# Substitutions in a nanobody against a Ruminococcus conserved domain protein

The target is a conserved domain protein from Ruminococcus, possibly a single domain of it.

Target sequence: MKKRKFTLKTEFGAEKVKFAISEYLESFIPGGGLYLGLMSWDEDLGCWTSYCDVSTNLPETSFLHVPPENAIYIRDDKYWYPALKEILTDEKLAFPTNRKLSSGYCTYDEWILSDKLKEIAEEIE

Starting nanobody (VHH), numbered sequentially along its chain: QVQLQESGGGLVQPGGSLRLSCAASGSISSVTLYGWYRQPPGKQREWVATIFRDGTTYYADSVKGRFAISRDNAKNTVYLQMNDLKPEDTAVYYCNAWTTKSDSWGQGTQVTVSS

A model of the two together, with the target as the first chain:
Amino acid sequence: MKKRKFTLKTEFGAEKVKFAISEYLESFIPGGGLYLGLMSWDEDLGCWTSYCDVSTNLPETSFLHVPPENAIYIRDDKYWYPALKEILTDEKLAFPTNRKLSSGYCTYDEWILSDKLKEIAEEIE
Amino acid sequence: QVQLQESGGGLVQPGGSLRLSCAASGSISSVTLYGWYRQPPGKQREWVATIFRDGTTYYADSVKGRFAISRDNAKNTVYLQMNDLKPEDTAVYYCNAWTTKSDSWGQGTQVTVSS
Repeated sequence: MKKRKFTLKTEFGAEKVKFAISEYLESFIPGGGLYLGLMSWDEDLGCWTSYCDVSTNLPETSFLHVPPENAIYIRDDKYWYPALKEILTDEKLAFPTNRKLSSGYCTYDEWILSDKLKEIAEEIE
Repeated sequence: QVQLQESGGGLVQPGGSLRLSCAASGSISSVTLYGWYRQPPGKQREWVATIFRDGTTYYADSVKGRFAISRDNAKNTVYLQMNDLKPEDTAVYYCNAWTTKSDSWGQGTQVTVSS
């Protein structure tokens, strides 16, 4: 059985998380054919709830190159992103290309999703 | 900290082969993956290949089937075997060692493919 749930360890505690993914072949937004998010287990509600949007769809004007296949763009968020990077690479779910894009006042890191992530992530609409 | 030293670049004819080496030293136990990147003339640096600690590999579509990334744990060295080289493979090639807290880059080695 493939592992589908993980512990996201931040400075403020540990969250039980799983990945949510959407794949849109008809997307008109460059770099927007894939959505990746995290869901966390809410003990009080007894269900999975949205934790954060991992990927950000960037406007076409942010791309000075053709995005690689299966690329997503992750904002350098100081709260959850460091812990997420450990999960992504340790579990071989994704890897960084070390390309950075700017949009507005934010910087985004380019990551390539592995086939393993696509297999274990929960598809959503 | 991780130090990386690349070697093996040079001038080669189309269809030829080269093997790049990347010797790693320092705090290498924290490295979760190594990568090869390249910067073609006048273009942004682009990803070429990645190898995880357990030997799992990934390749950019443009090099798949022609390039092979590997590592020798005894020598702490990462290799890029480049076969069937094309003029569009001309670039400065960089080795990268990635940890969750930081990454380290080599100095780069020039590969030129021309007839």

None of these binders has been made or tested, so all structures and binding effects are computed predictions.

## T100D

The binder's Thr100, in CDR3, rests against Glu86 on a target helix. In the T100D variant, the predicted hold on the target is far weaker. No reliable pose emerges, plausibly because aspartate brings a negative charge next to the glutamate. The starting sequence remains the template, the best design so far, on which the next substitution is made.

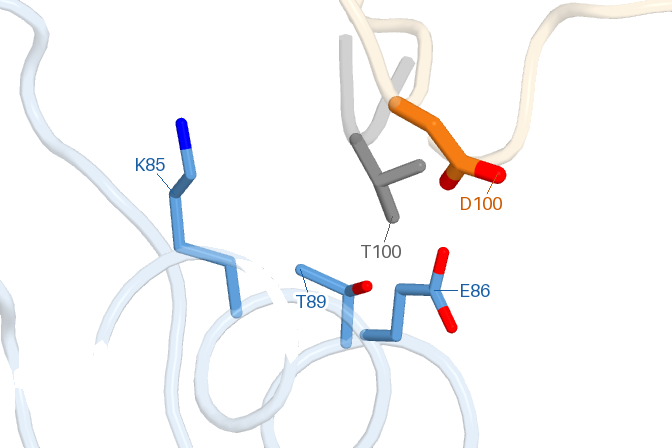
T100D near the target's Lys85, Glu86 and Thr89, with the old side chain gray, the new one orange and target residues blue. Dashes in these pictures mark polar contacts in a single prediction; the text counts only contacts that most of the models share.

## Y58L

The binder's Tyr58, in CDR2, lies against the target's Phe95 and Ser114. Benchmarked against the template, Y58L ranks far lower for predicted binding and is dropped. Its placement on the target is uncertain. Leucine lacks both the flat ring and the hydroxyl of tyrosine, and either loss could matter.

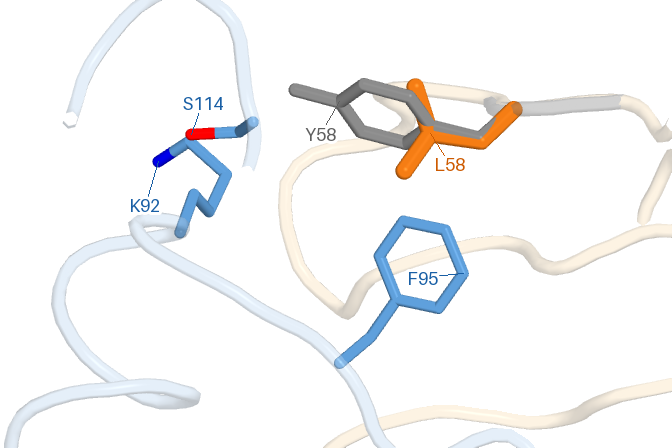
Y58L laid onto the template's pose, with the target's Lys92, Phe95 and Ser114.

## D103N

The binder's Asp103, in CDR3, only grazes Asn98 in a target loop. The computed verdict on D103N is a greatly improved binder, which becomes the template.

Asn103 hydrogen-bonds to the target's Asn98. An amide can donate as well as accept hydrogen bonds, which probably suits this neutral partner better than a carboxylate does. Other contacts shift too: the binder's Thr100 engages target Lys85 and its Thr32 replaces Leu33 against target Thr89, while its Tyr37 loses a hydrogen bond to the backbone of target Pro96.

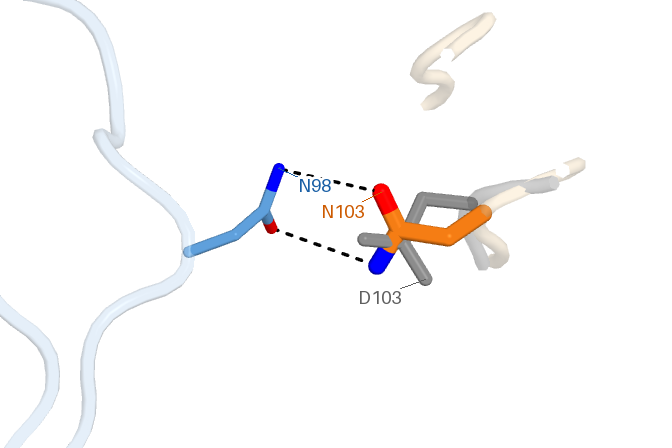
D103N beside the target's Asn98.

## T100S

The binder's Thr100 now touches the target's Lys85 and Glu86, and its backbone hydrogen-bonds to Lys85. With T100S, the modelled hold on the target is stronger, and the substitution is kept.

Ser100 retains only the Glu86 contact, but the binder's Leu33 now meets target Thr89 and Phe95, and its Tyr37 regains the bond to the Pro96 backbone. Removing threonine's branch close to the main chain may let the binder settle better as a whole.

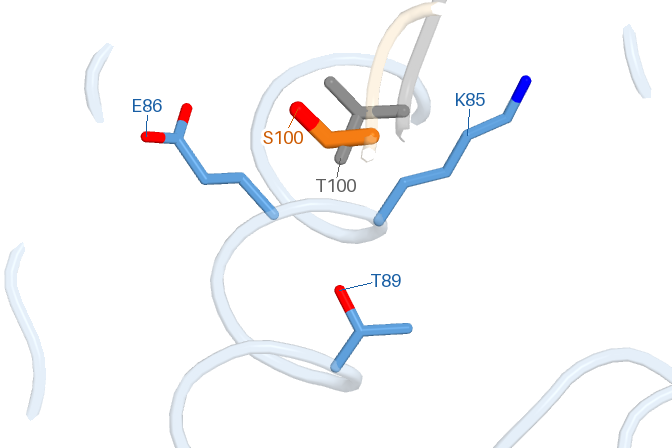
T100S with the target's Lys85, Glu86 and Thr89.

## D54Q

The binder's Asp54, in CDR2, sits against Lys92 in a target loop and forms a salt bridge with it. Compared with the template, D54Q ranks far lower for predicted binding and is discarded. It has no dependable pose. Neutral glutamine cannot preserve the charge pairing, which likely contributes, though it may not explain the whole drop.

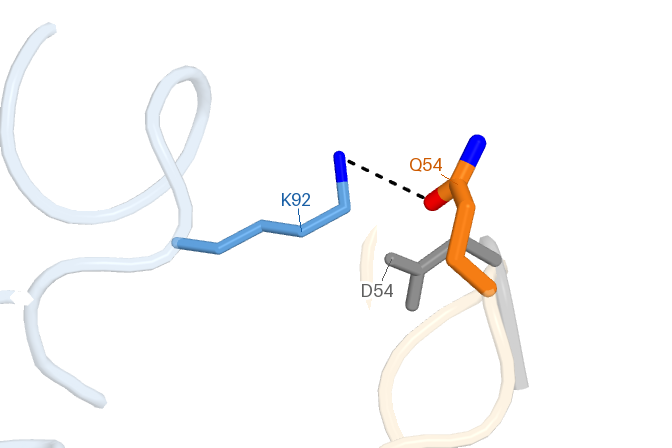
D54Q beside the target's Lys92.

## D54R and N103G

This design changes the binder's Asp54, which pairs with target Lys92, and Asn103, which hydrogen-bonds to target Asn98. The predicted verdict is a severely impaired binder, so the template stands. No convincing complex is found. Arginine would put a positive charge beside the lysine and glycine would remove the bonding amide, but their effects cannot be separated.

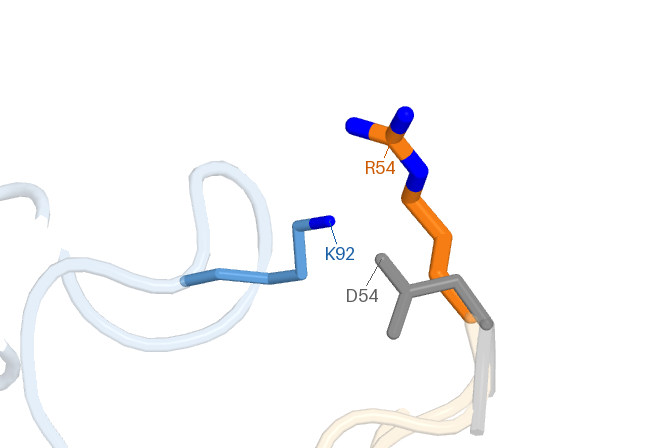
D54R laid onto the template's pose, next to the target's Lys92.

## T56S and S100N

The binder's Thr56, in CDR2, just brushes target Lys92, while Ser100 touches target Glu86. With T56S and S100N, the expected hold on the target is far weaker, and neither is kept. The pose is too uncertain to show why. Substitutions that look mild can evidently be costly, at least in combination.

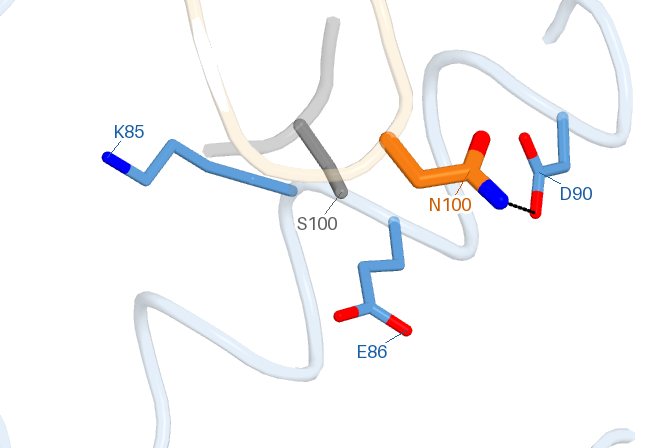
S100N with the target's Lys85, Glu86 and Asp90.

## F52W and T99S

The binder's Phe52, in CDR2, leans on the target's Lys92 and Phe95, whereas Thr99 in CDR3 has no lasting target contact. Against the template, the F52W and T99S variant ranks higher for predicted binding, and both substitutions are carried forward.

Trp52 keeps the old contacts, reaches target Ala94 and hydrogen-bonds to the backbone of target Thr89. Ser99 remains without a steady partner. Elsewhere, the binder's Asn96 bonds to target Asn98 and its Ser100 touches target Lys85. Tryptophan's larger ring and NH donor offer a plausible explanation, although neither substitution is assessed alone.

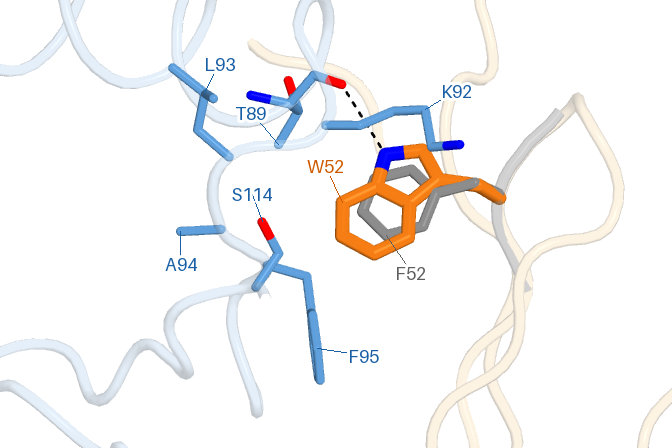
F52W among the target's Thr89, Lys92, Ala94 and Phe95.

## L33M and Y58D

The binder's Leu33, in CDR1, contacts target Thr89 and Phe95. In the current template, Tyr58 adds a hydrogen bond to the backbone of target Asp115 to its contacts with Phe95 and Ser114. For L33M with Y58D, the computed verdict is a badly impaired binder, and the pair is set aside.

The variant cannot be placed with confidence. Trading an aromatic ring for a short, charged side chain beside the target's Phe95 seems unfavorable, but the more flexible methionine may also contribute.

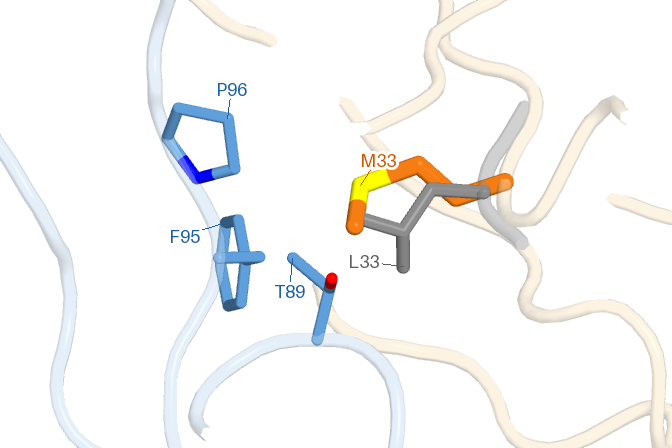
L33M with the target's Thr89, Phe95 and Pro96.

## T50A and Y58W

In CDR2, the binder's Thr50 and Tyr58 both touch target Phe95, and Tyr58 also engages Ser114 and the Asp115 backbone. With T50A and Y58W, the predicted hold is much weaker, leaving the template unchanged.

Ala50 still meets Phe95, and Trp58 spreads across the target's Ala94, Phe95, Ile112, Leu113 and Ser114. However, the Asp115 bond disappears, as do the binder's Thr56 hydrogen bond to target Lys92 and its Trp52 contact with Ala94. The bulkier ring may displace its neighbors, though T50A could share the cost. A wider footprint is not necessarily a better fit.

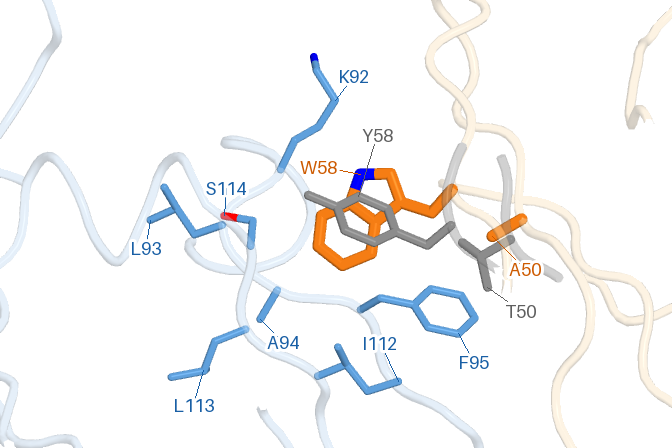
Y58W and T50A with the target's Ala94, Phe95, Ile112, Leu113 and Ser114.

## S100L

The binder's Ser100 lies against the target's Lys85 and Glu86. Benchmarked against the template, S100L ranks about equally for predicted binding, so serine stays.

Leu100 touches the same residues. The binder gains a salt bridge from Lys64 to target Glu69 and a Trp47 contact with target Pro68, but loses the Tyr37 bond to target Pro96 and the Trp98 contact with target Lys85. These changes may offset each other. Leucine's fit suggests that serine's advantage over threonine is not simply its size.

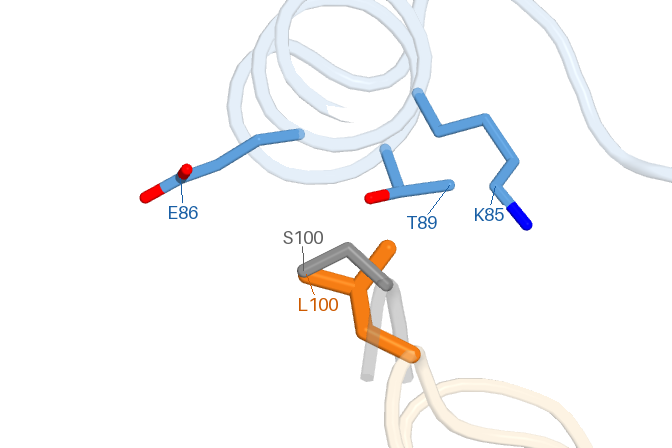
S100L with the target's Lys85, Glu86 and Thr89.

## L33I and Y58F

The binder's Leu33 and Tyr58 share target Phe95, with Leu33 also touching Thr89 and Tyr58 engaging Ser114 and Asp115. The modelled verdict on L33I with Y58F is a greatly impaired binder, and it is not adopted.

Ile33 keeps only Thr89, and Phe58 only Phe95. A new salt bridge from the binder's Lys101 to target Glu86 apparently does not compensate. This design alone cannot show which substitution costs more.

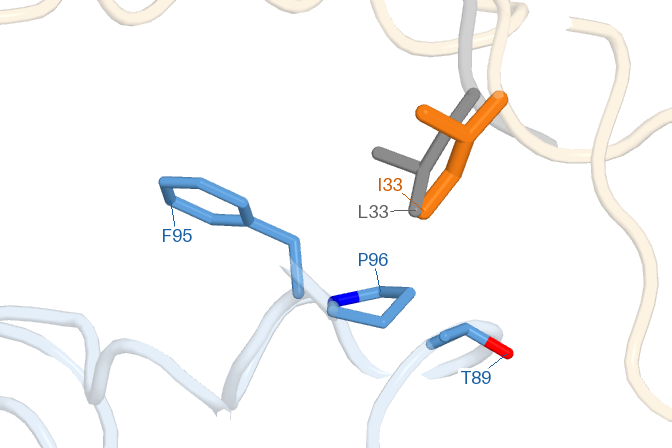
L33I with the target's Thr89, Phe95 and Pro96.

## W52Q and S100T

The binder's Trp52 bonds to the target's Thr89 backbone and covers Lys92, Ala94 and Phe95, while Ser100 touches target Lys85 and Glu86. With W52Q and S100T, the computed hold is far weaker, and the template is retained.

Gln52 contacts only Lys92, and the binder's Leu33 slips off Phe95. Thr100 adds a hydrogen bond to Glu86, yet it reverses an earlier favorable substitution. Losing the aromatic surface and restoring threonine probably both count against this design.

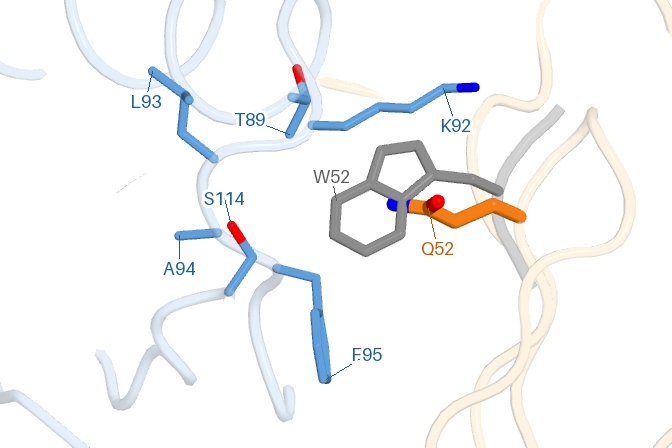
W52Q among the target's Thr89, Lys92, Ala94 and Phe95.

## D54M and T56G

Both binder positions engage target Lys92, Asp54 through a salt bridge and Thr56 through a hydrogen bond. Relative to the template, D54M with T56G ranks lower for predicted binding and is dropped.

Met54 hardly reaches the lysine, and Gly56 makes no persistent contact. Leaving Lys92 without these polar partners is the likely cost. The contacts do not explain why the drop is milder than with D54Q on an earlier template.

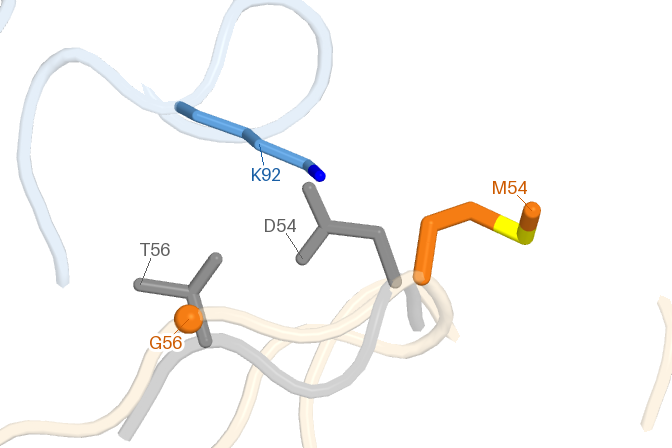
D54M and T56G near the target's Lys92.

## L33I

Here the only change is to the binder's Leu33, which touches target Thr89 and Phe95. The predicted verdict on L33I is a roughly equivalent binder, so the template keeps leucine.

Ile33 preserves both contacts, although the binder's Ser100 loses touch with target Lys85. Either hydrophobic isomer appears to fit, so L33I by itself does not account for the result of pairing it with Y58F.

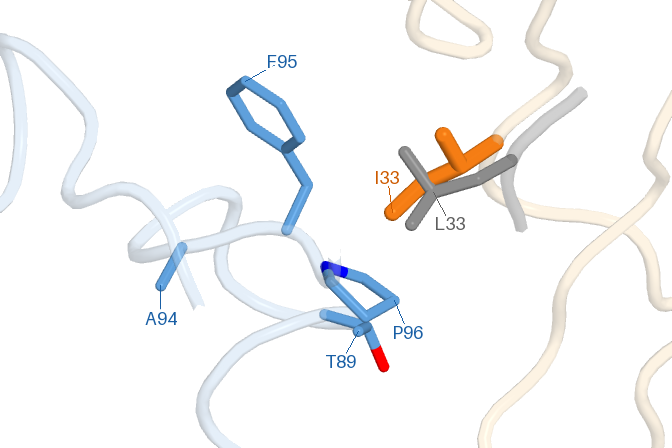
L33I with the target's Thr89, Ala94, Phe95 and Pro96.

## Y58A and S100N

The binder's Tyr58 engages target Phe95, Ser114 and Asp115, and its Ser100 meets target Lys85 and Glu86. With Y58A and S100N, the expected hold is much weaker, and both are discarded.

No trustworthy pose is obtained. Alanine removes the ring and hydroxyl, echoing the other losses at position 58. Asn100 also appears in an earlier poorly ranked pair, but its own effect is not isolated.

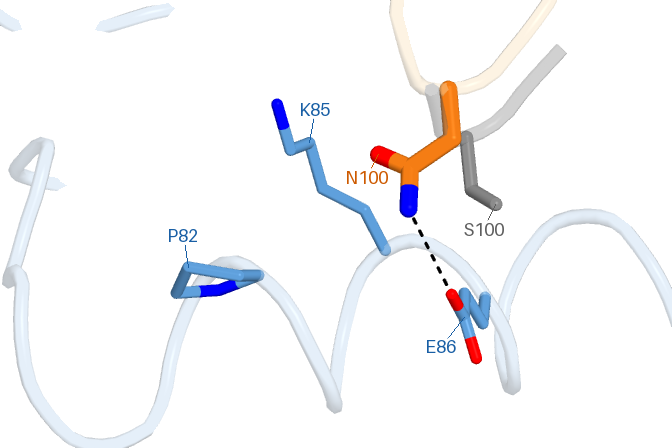
S100N with the target's Pro82, Lys85 and Glu86.

## D54W and T56N

The binder's Asp54 and Thr56 supply the salt bridge and hydrogen bond to target Lys92. Measured against the template in the prediction, D54W with T56N ranks lower for binding and is not kept.

Trp54 rests on the target's Asp90 and Lys92, while Asn56 only skims the lysine. The binder's Tyr37 and Tyr58 also lose their hydrogen bonds to the target backbone. Added bulk seems a poor replacement for these polar interactions.

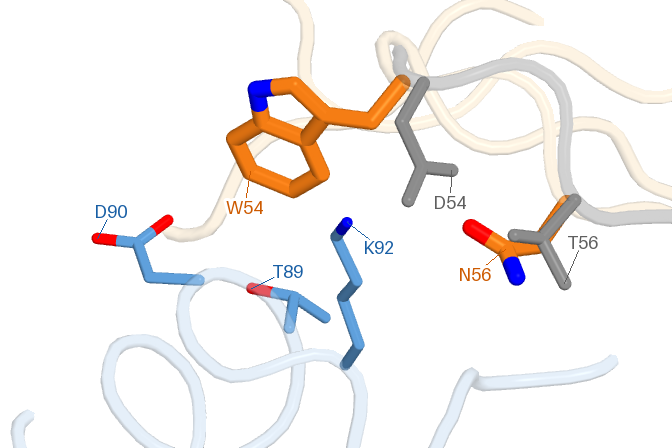
D54W and T56N with the target's Thr89, Asp90 and Lys92.

## Y58F

This substitution removes only the hydroxyl of the binder's Tyr58, the residue that touches target Phe95 and Ser114 and bonds to the Asp115 backbone. The computed verdict on Y58F is an impaired binder, so tyrosine stays.

Phe58 keeps Phe95 but loses Ser114 and Asp115, and the binder's Leu33 also leaves Phe95. The hydroxyl probably anchors the ring. The drop is smaller than with L33I added, suggesting that a substitution tolerated alone can hurt once a neighbor changes.

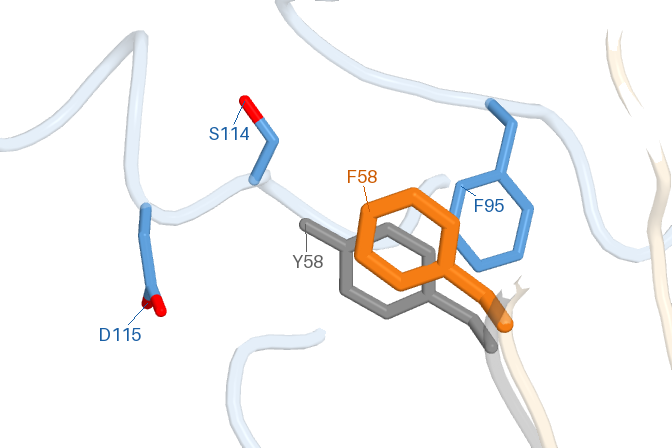
Y58F with the target's Phe95, Ser114 and Asp115.

## The final template

The best design carries F52W, T99S, T100S and D103N. It is predicted to bind far better than the starting nanobody, with a confidently modelled interface.

Final sequence: QVQLQESGGGLVQPGGSLRLSCAASGSISSVTLYGWYRQPPGKQREWVATIWRDGTTYYADSVKGRFAISRDNAKNTVYLQMNDLKPEDTAVYYCNAWSSKSNSWGQGTQVTVSS

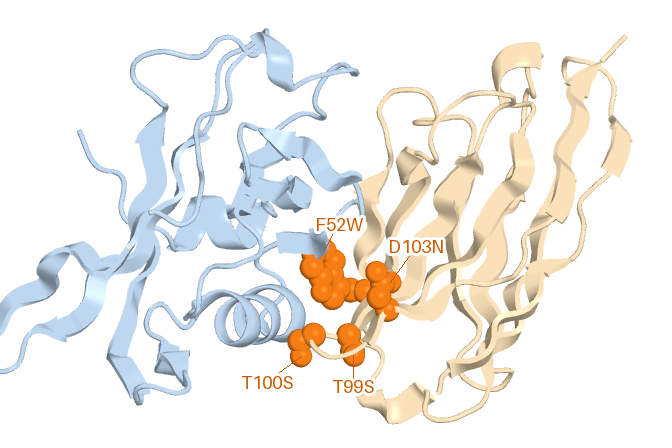
The final complex, with the target pale blue, the binder pale orange and side chains that differ from the start as orange spheres.

## What this target wants from a binder

The predictions favor hydrophobic and aromatic cover around Phe95, on a target strand, supplied by the binder's Leu33, Trp47, Thr50, Trp52 and Tyr58. Position 58 prefers tyrosine, apparently for both ring and hydroxyl. Position 52 suits tryptophan, which can also bond to the target's Thr89 backbone, and position 33 accepts leucine or isoleucine.

Polar partners are favored at the target's loops. Its Lys92 is served best by the binder's acidic Asp54 together with Thr56. Its Asn98 prefers a neutral amide to aspartate at binder position 103, and also hydrogen-bonds to Tyr37 and Asn96. Along the target's helix, the binder's Trp98, never varied here, touches Lys85 and Thr89, while position 100 does about equally well with serine or leucine.

The predictions argue against aspartate at binder position 100 beside target Glu86, against giving up the charge at 54, and against replacing Tyr58. Extra bulk in CDR2 looks worthwhile only where the surrounding hydrogen bonds and salt bridge survive.